User: The target is an RNA-binding protein from Flavobacteriia: MSNPKDKYEPKPIKSVLKDIIAQKPLKKGVQQIRICNAWAETMGEHIASYTDEVRFSHNTLYVTLHSAPLKMELSYGLDDLVKRINEHLEGNYVQKIALI

The starting nanobody, numbered sequentially along its chain, is: QVQLQESGGGLVQAGGSLRLSCAASGGTEFITAVGWFRQAPGKEREFVAASDWISGSTYYADSVRGRFTISRDNAKNTVYLEMNSLKPEDTAVYYCAAALYKVLRPGLPREYMFWGQGTQVTVSS

Backbone model:
């Protein structure tokens, strides 16, 4: 027989507040902002200055660049860029980068 | 595409000096760092020196610190490696490499997106 005290011990208030804050819609929105910010944080200010917009949808990071030559140069290393962004995020959030 | 061409390699006696050049062409306005690596026969590619073009910082492997100097000519998009007090163990193919993103670990080859074809340096005793 299970020990009622062990099984039904109340959660501390701190744990309950974490659960409320981590509600799916709020956590998802914060994570999307964090993922989009990772582009500039990973690339540095020089490359970020060519970036017009960053969006994240369906595990793809969409990066709008106002330099066709830069898009060409970065296209040679997109897989490495995915790895670098995910290392920065400390998780495998991005599967693909699309340069627009 | 960024292209890198090394030059200045050759045969030199131990204790001598040599200057390597790495000429960059193509999308050079996007380069954030240039590094020098070397590979001796039967060994893994190892870091030599790097120049961060954004911060201006330079980095050296312990084995070359005080003997090698990396420098940059901004007007010519060229990076130099001045090698002094050369030793037989400096014998290797030397490669320059370039990054387009922020370099956090300048000694790691995977930080660099573009690579030259290499120039041979041979130091005789």
């Amino acid at each position: 027989m299970s020990n009622p005290k062990d099984k039904y011990e109340p959660k501390p208030i701190k744990s309950v507040l974490k659960d409320i804050i981590a509600q799916k819609p709020l956590k998802k929105g914060v994570q999307q902002i964090r993922i989009c910010n990772a582009w500039a944080e990973t690339m540095g200010e020089h490359i970020a200055s060519y970036t017009d917009e960053v969006r994240f949808s369906h595990n793809t990071l969409y990066v709008t660049l106002h330099s066709a030559p830069l898009k060409m140069e970065l296209s040679y290393g997109l897989d490495d860029l995915v790895k670098r962004i995910n290392e920065h995020l400390e998780g495998n959030y991005v599967q693909k980068i699309a340069l627009i | 595409q960024v292209q890198l061409q090394e030059s200045g390699g050759g045969l030199v006696q131990a204790g001598g000096s040599l200057r390597l050049s790495c000429a960059a062409s193509g999308g050079t306005e996007f380069i954030t760092a240039v590094g020098w690596f070397r590979q001796a026969p039967g060994k893994e590619r190892e870091f030599v020196a790097a120049s961060d073009w954004i911060s201006g910082s330079t980095y050296y492997a312990d084995s070359v610190r005080g003997r090698f100097t990396i420098s940059r000519d901004n007007a010519k998009n060229t990076v130099y490696l001045e090698m002094n007090s050369l030793k037989p163990e400096d014998t290797a193919v030397y490669y320059c490499a370039a990054a387009l993103y922020k370099v956090l670990r300048p000694g790691l080859p995977r930080e660099y997106m573009f690579w030259g074809q290499g120039t041979q340096v041979t130091v005789s005793s």

Expert: All structures and binding effects discussed here are predicted by computation, and none is measured in a laboratory.

User: The first round is Y101->R in the binder's CDR3, where the tyrosine rests against target M43, L81 and R84. What happens?

Expert: The design is predicted to bind better and becomes the baseline. The arginine keeps the M43 and R84 contacts, loses L81 and forms a salt bridge with target D80. That pairing may outweigh the cost of sitting near the positive R84.

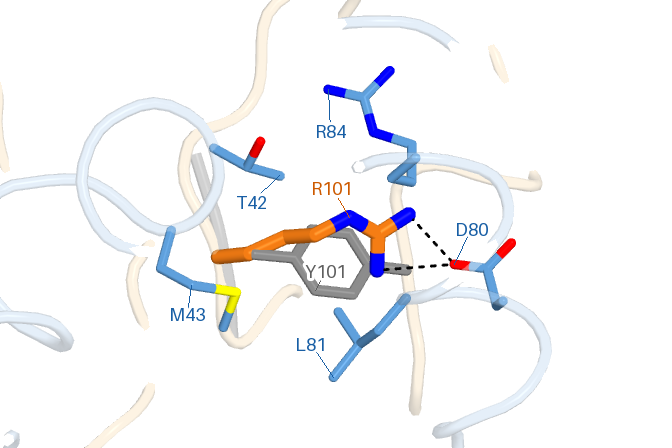
Y101->R is shown with the old side chain in gray, the new one in orange and target residues, including M43, D80 and R84, in blue. Throughout, dashed lines are the polar contacts of just the one model drawn; the description keeps to bonds found in a majority of the models.

User: What about G26->F in CDR1 with L100->F in CDR3? G26 only grazes target E73, while L100 lies against E73 and L74.

Expert: This is a much poorer predicted binder. Both phenylalanines keep those contacts, but binder G27 and F30 lose theirs with E73. Added bulk may disturb the neighbors, though either mutation could be responsible.

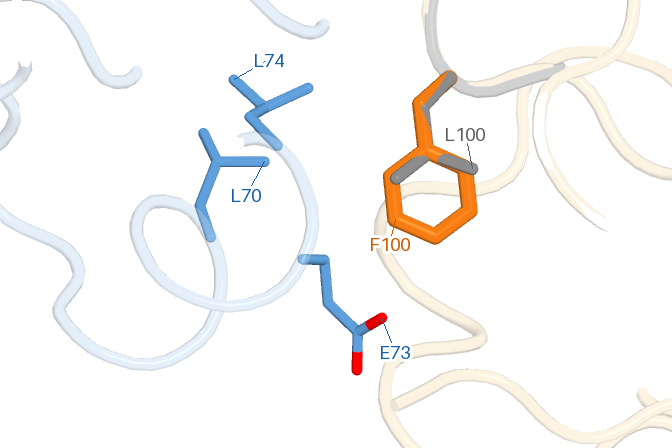
L100->F is shown beside target L70, E73 and L74.

User: Next come G27->S in CDR1 and I54->V in CDR2. The G27 backbone hydrogen-bonds to target E73, and I54 leans on target H46.

Expert: The pair is predicted to impair binding. The serine touches and hydrogen-bonds to E73, but the shorter valine hardly reaches H46. Binder F30 loses E73, while binder M113 gains target Y76. The lost packing may cost more than the new contacts return.

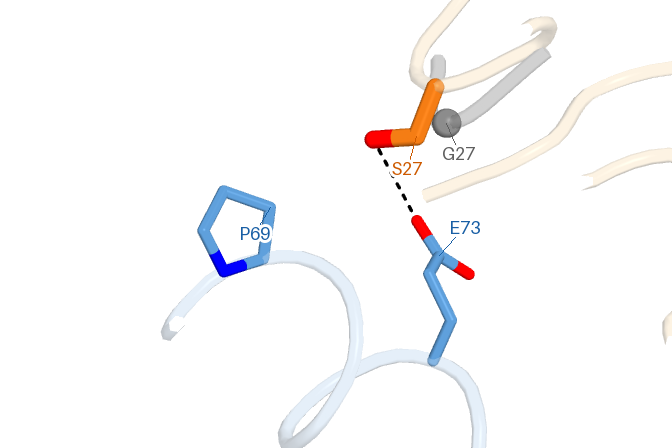
G27->S appears with target P69 and E73.

User: How does F30->N fare? This CDR1 ring nestles among target Y50, P69, L70 and E73.

Expert: It is predicted to bind far worse. No reliable bound arrangement emerges, so its contacts are unknown. A small polar amide probably cannot replace a ring on this largely hydrophobic patch.

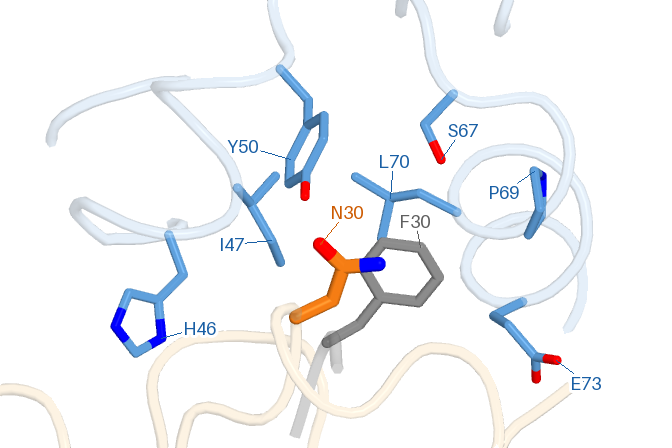
F30->N is drawn with target residues including Y50, P69, L70 and E73.

User: And L100->V alone, at the leucine touching target E73 and L74?

Expert: The variant is a far poorer predicted binder. Valine keeps L74 but loses E73, and binder L104 picks up target R84. The shorter side chain, branched close to the backbone, seems to lack leucine's reach.

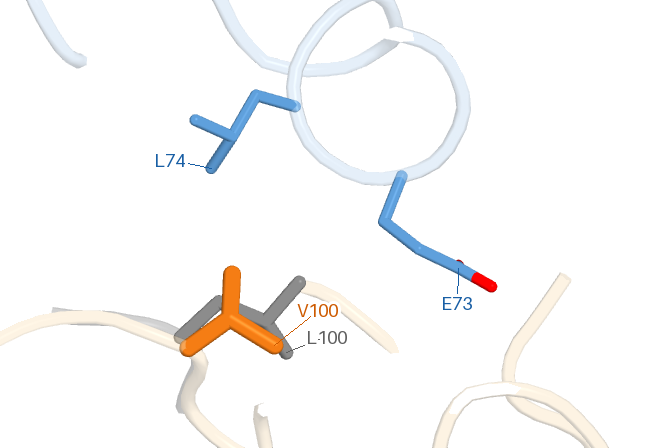
L100->V is shown against target E73 and L74.

User: M113 in CDR3 only brushes target E73, L74 and G77. What does M113->Y do?

Expert: It is predicted to impair binding severely. Yet the tyrosine packs against target L74, G77 and L81 and hydrogen-bonds to the G77 backbone. These contacts do not explain the loss, and they show that a fuller interface need not be a more favorable one.

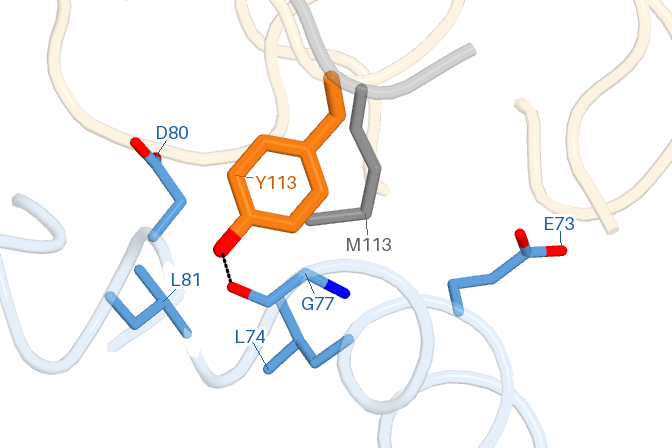
M113->Y appears with target residues including L74, G77 and L81.

User: What if the ring contacting target Y50, P69, L70 and E73 changes by F30->L?

Expert: That design is predicted to bind much worse, and it has no dependable placement on the target. Since leucine is hydrophobic too, the patch probably needs the size or flat face of the ring.

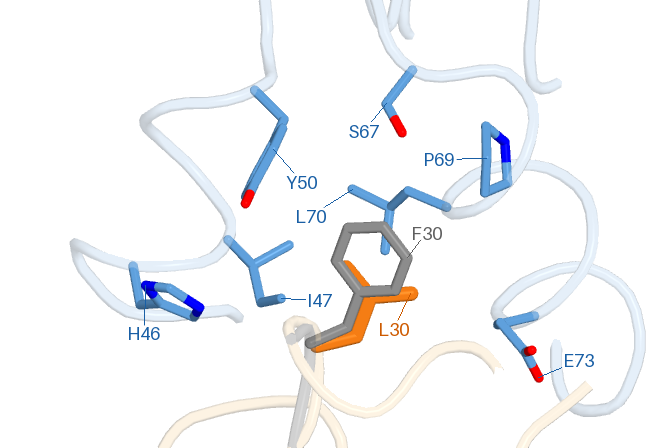
F30->L is overlaid on the earlier design's pose, near target Y50, P69, L70 and E73.

User: This round combines E111->H and M113->L in CDR3. In the baseline, E111 has no stable target contact, and M113 skims target E73, L74 and G77.

Expert: Together they make a much poorer predicted binder. The histidine finds no lasting partner, and the leucine just grazes target E73, Y76 and G77. Such small contact changes leave the loss unexplained, and neither mutation can be singled out.

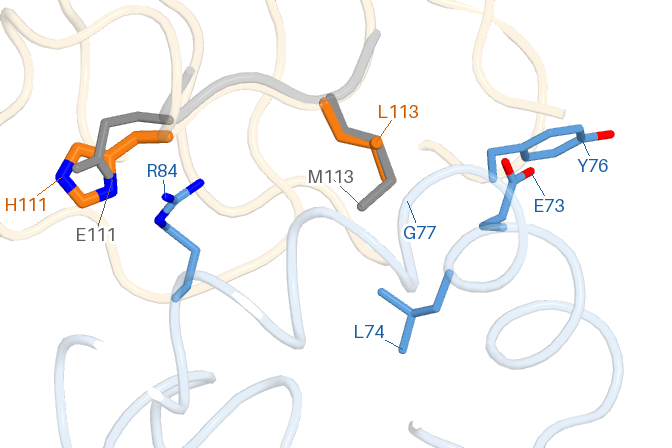
M113->L and E111->H are shown with target E73, L74, Y76, G77 and R84.

User: What about L100->T, again at the contact with target E73 and L74?

Expert: It is predicted to bind far worse, with no trustworthy model of the complex. Threonine is shaped like valine but carries a hydroxyl, so it likely combines short reach with a poor match to the nonpolar L74.

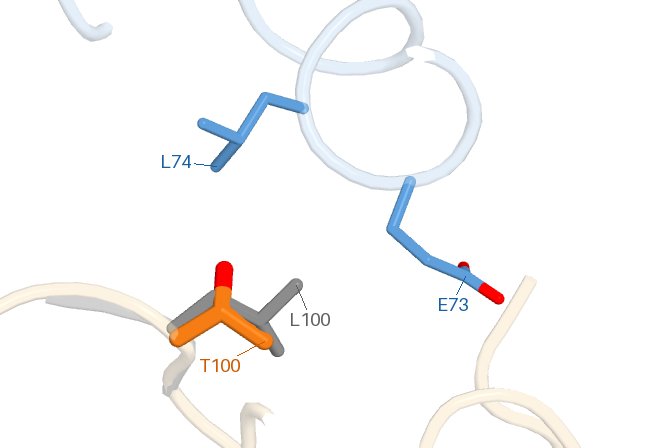
L100->T is laid onto the earlier design's pose beside target E73 and L74.

User: Next is G27->D with F114->I. The G27 backbone bonds to target E73, and F114 in CDR3 rests on target Y76.

Expert: The combination is predicted to impair binding. The aspartate puts a negative charge near E73, and the isoleucine leaves Y76, only brushing E73. Binder Q1 also loses Y76, and binder L100 loses target L74. Binder T32 gains target I47, and binder R110 forms a salt bridge with target D80, but repulsion and lost packing plausibly outweigh these.

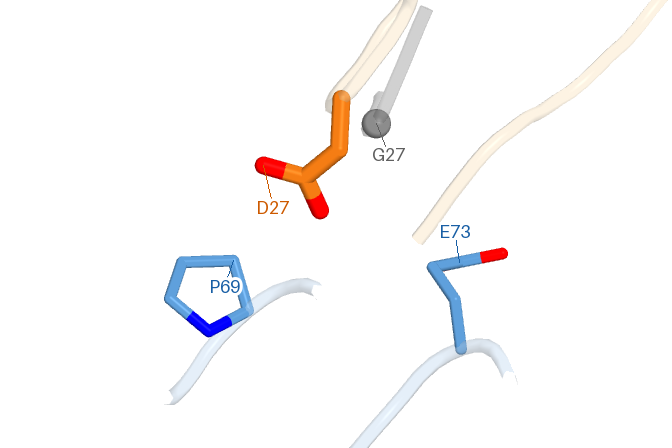
G27->D is drawn near target P69 and E73.

User: How about R101->K with L104->K in CDR3? R101 touches target M43 and R84 and pairs with D80, while L104 has no consistent contact.

Expert: Predicted binding is essentially unchanged, so the baseline still carries only Y101->R. K101 keeps the packing without the salt bridge, K104 hydrogen-bonds to target H88, and binder M113 settles against target G77. Gains and losses may cancel, or the bridge may matter little.

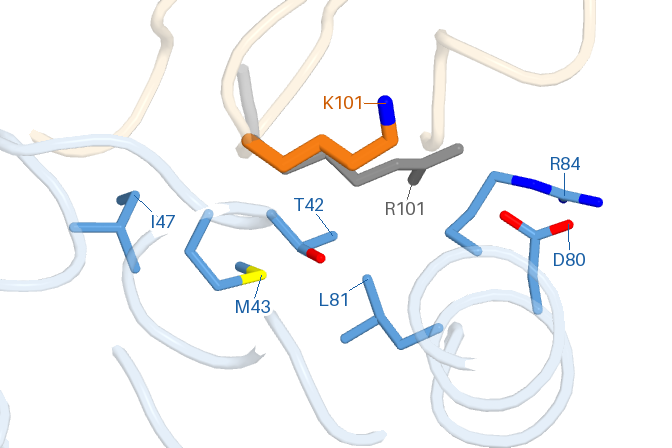
R101->K appears with target residues including M43, D80 and R84.

User: E29 in CDR1 hydrogen-bonds through its backbone to target H46. What follows from E29->W?

Expert: The result is a poorer predicted binder. The backbone bond survives, so the contacts offer no clear cause. The bulky ring may simply be left without a useful partner.

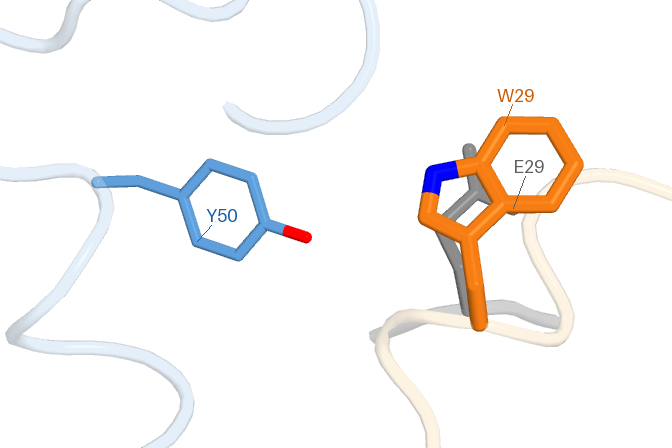
E29->W is shown beside target Y50.

User: And R110->N with M113->F in CDR3? R110 lightly touches target D80, as M113 does target E73, L74 and G77.

Expert: This design is predicted to bind worse. The asparagine grazes target D80 and R84, and the phenylalanine lies against target Y76 and G77. A ring at 113 again adds contact without evident benefit, though removing a positive charge near D80 could also contribute.

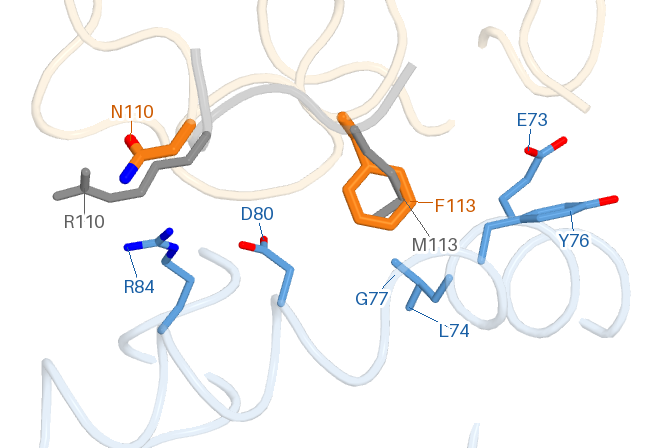
M113->F and R110->N are drawn with target residues including Y76, G77, D80 and R84.

User: Now take G26->R with K102->R. G26 grazes target E73. K102, in CDR3, sits against target G44 and shares a backbone-to-backbone hydrogen bond with target M43.

Expert: The pair is predicted to improve binding, and both mutations join the baseline. R102 keeps the lysine's contacts and adds a hydrogen bond to the backbone of target E41. R26 has no stable partner, and binder G27 loses its bond to E73. Arginine's broad hydrogen-bonding tip may suit the backbone at this helix end, but neither mutation is tested alone.

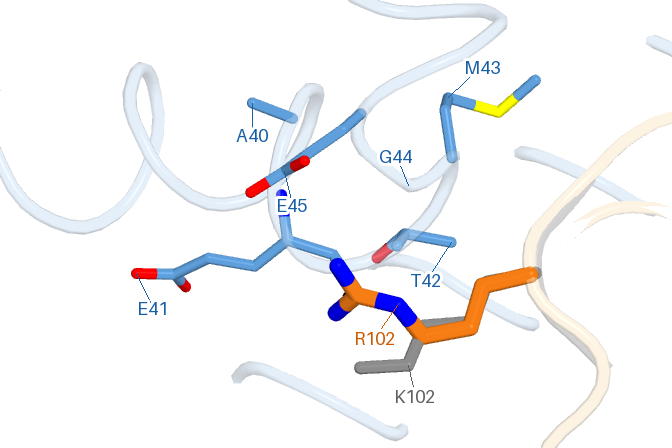
K102->R is shown along target A40 through E45.

User: What does M113->K do on this baseline, where the methionine still skims target E73, L74 and G77?

Expert: It is predicted to impair binding greatly. The lysine makes the same faint contacts and also brushes target Y76, which hardly explains the loss. With tyrosine also disfavored, methionine's flexible, nonpolar chain may help support the loop's shape.

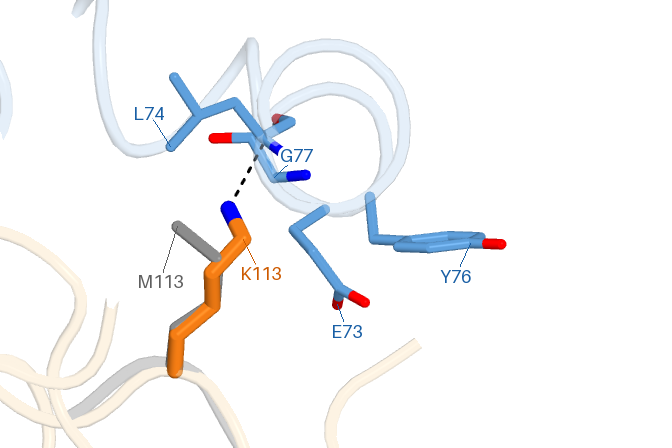
M113->K appears beside target E73, L74, Y76 and G77.

User: And F114->M, at the ring resting on target Y76?

Expert: That variant is predicted to bind worse. Like the earlier isoleucine, methionine gives up Y76 and scarcely reaches target E73. This suggests that Y76 prefers an aromatic partner.

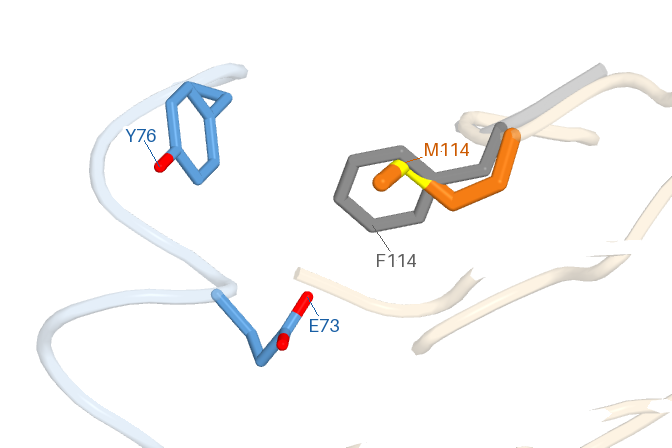
F114->M is drawn with target E73 and Y76.

User: How does F30->L fare on the current baseline? F30 still contacts target Y50, P69, L70 and E73.

Expert: Once more it is a far poorer predicted binder, with no reliable bound arrangement. The added arginines apparently do not make up for losing the ring.

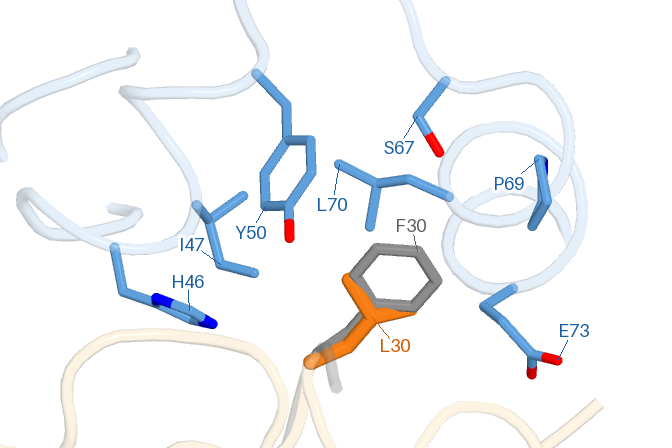
F30->L is superimposed on the earlier design's pose, with target Y50, P69, L70 and E73.

User: What about I54->Y, where CDR2 leans on target H46?

Expert: The mutation is predicted to impair binding. Tyrosine keeps the H46 contact and adds a hydrogen bond to it, so the contacts do not account for the result. The larger ring may be harder to accommodate.

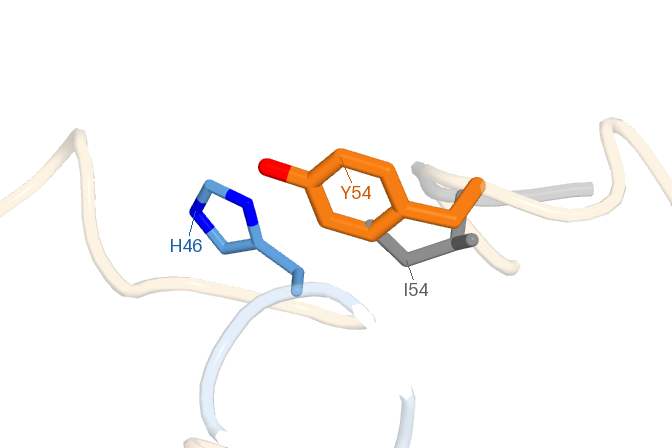
I54->Y is shown next to target H46.

User: Next are E29->G and T32->N in CDR1. The E29 backbone bonds to target H46, and T32 lightly touches target H46 and I47.

Expert: The design is predicted to bind much worse. Glycine keeps the backbone bond, asparagine grazes target M43, H46 and I47, and binder M113 gains target Y76. The contacts give no clear reason. Glycine might loosen the loop, but its effect cannot be separated from the asparagine's.

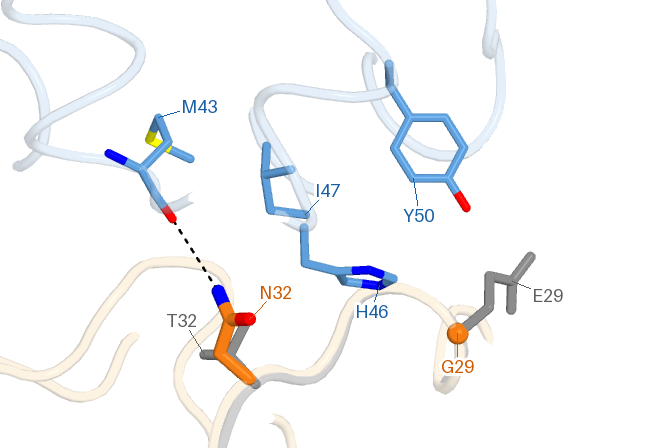
E29->G and T32->N appear with target M43, H46, I47 and Y50.

User: Which design is best overall?

Expert: The baseline carrying G26->R, Y101->R and K102->R is predicted to bind far better than the start, with a confidently modelled interface. Its sequence is: QVQLQESGGGLVQAGGSLRLSCAASRGTEFITAVGWFRQAPGKEREFVAASDWISGSTYYADSVRGRFTISRDNAKNTVYLEMNSLKPEDTAVYYCAAALRRVLRPGLPREYMFWGQGTQVTVSS

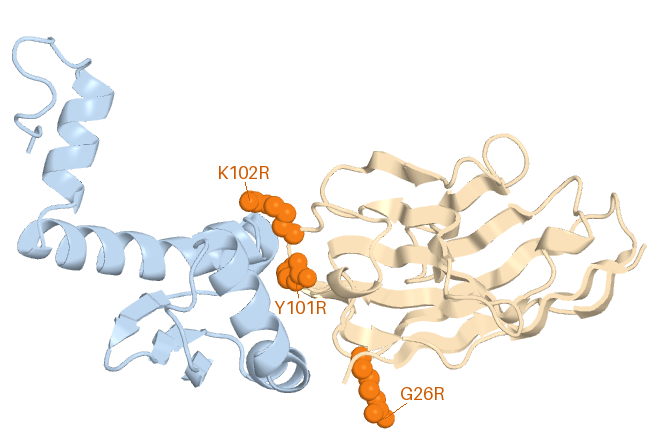
The whole final complex is shown with the target in pale blue, the binder in pale orange and the side chains that differ from the start as orange spheres.

User: What does this target want from a binder?

Expert: The predictions favor closely fitted hydrophobic side chains against the target's helices. These are binder F30 on target Y50, P69, L70 and E73, binder L100 on target E73 and L74, binder F114 on target Y76, and binder I54 on target H46. Backbone hydrogen bonds also link binder Q1 and V2 to target E73, and binder E29 to target H46.

They also favor long, positive side chains in CDR3. Binder R101 lies on target M43 and R84, although its D80 salt bridge is absent from the final model, and lysine there is tolerated alongside L104->K. Binder R102, favored together with R26, bonds to the target backbone at E41 and M43, and binder R110 pairs with target E87.

On the binder, the predictions argue against removing the rings at 30 and 114, shortening L100, replacing M113, or placing large rings at 29 and 54. Changes at G27 are disfavored too, though seen only in pairs. Preserving this fit appears to matter more than adding contacts.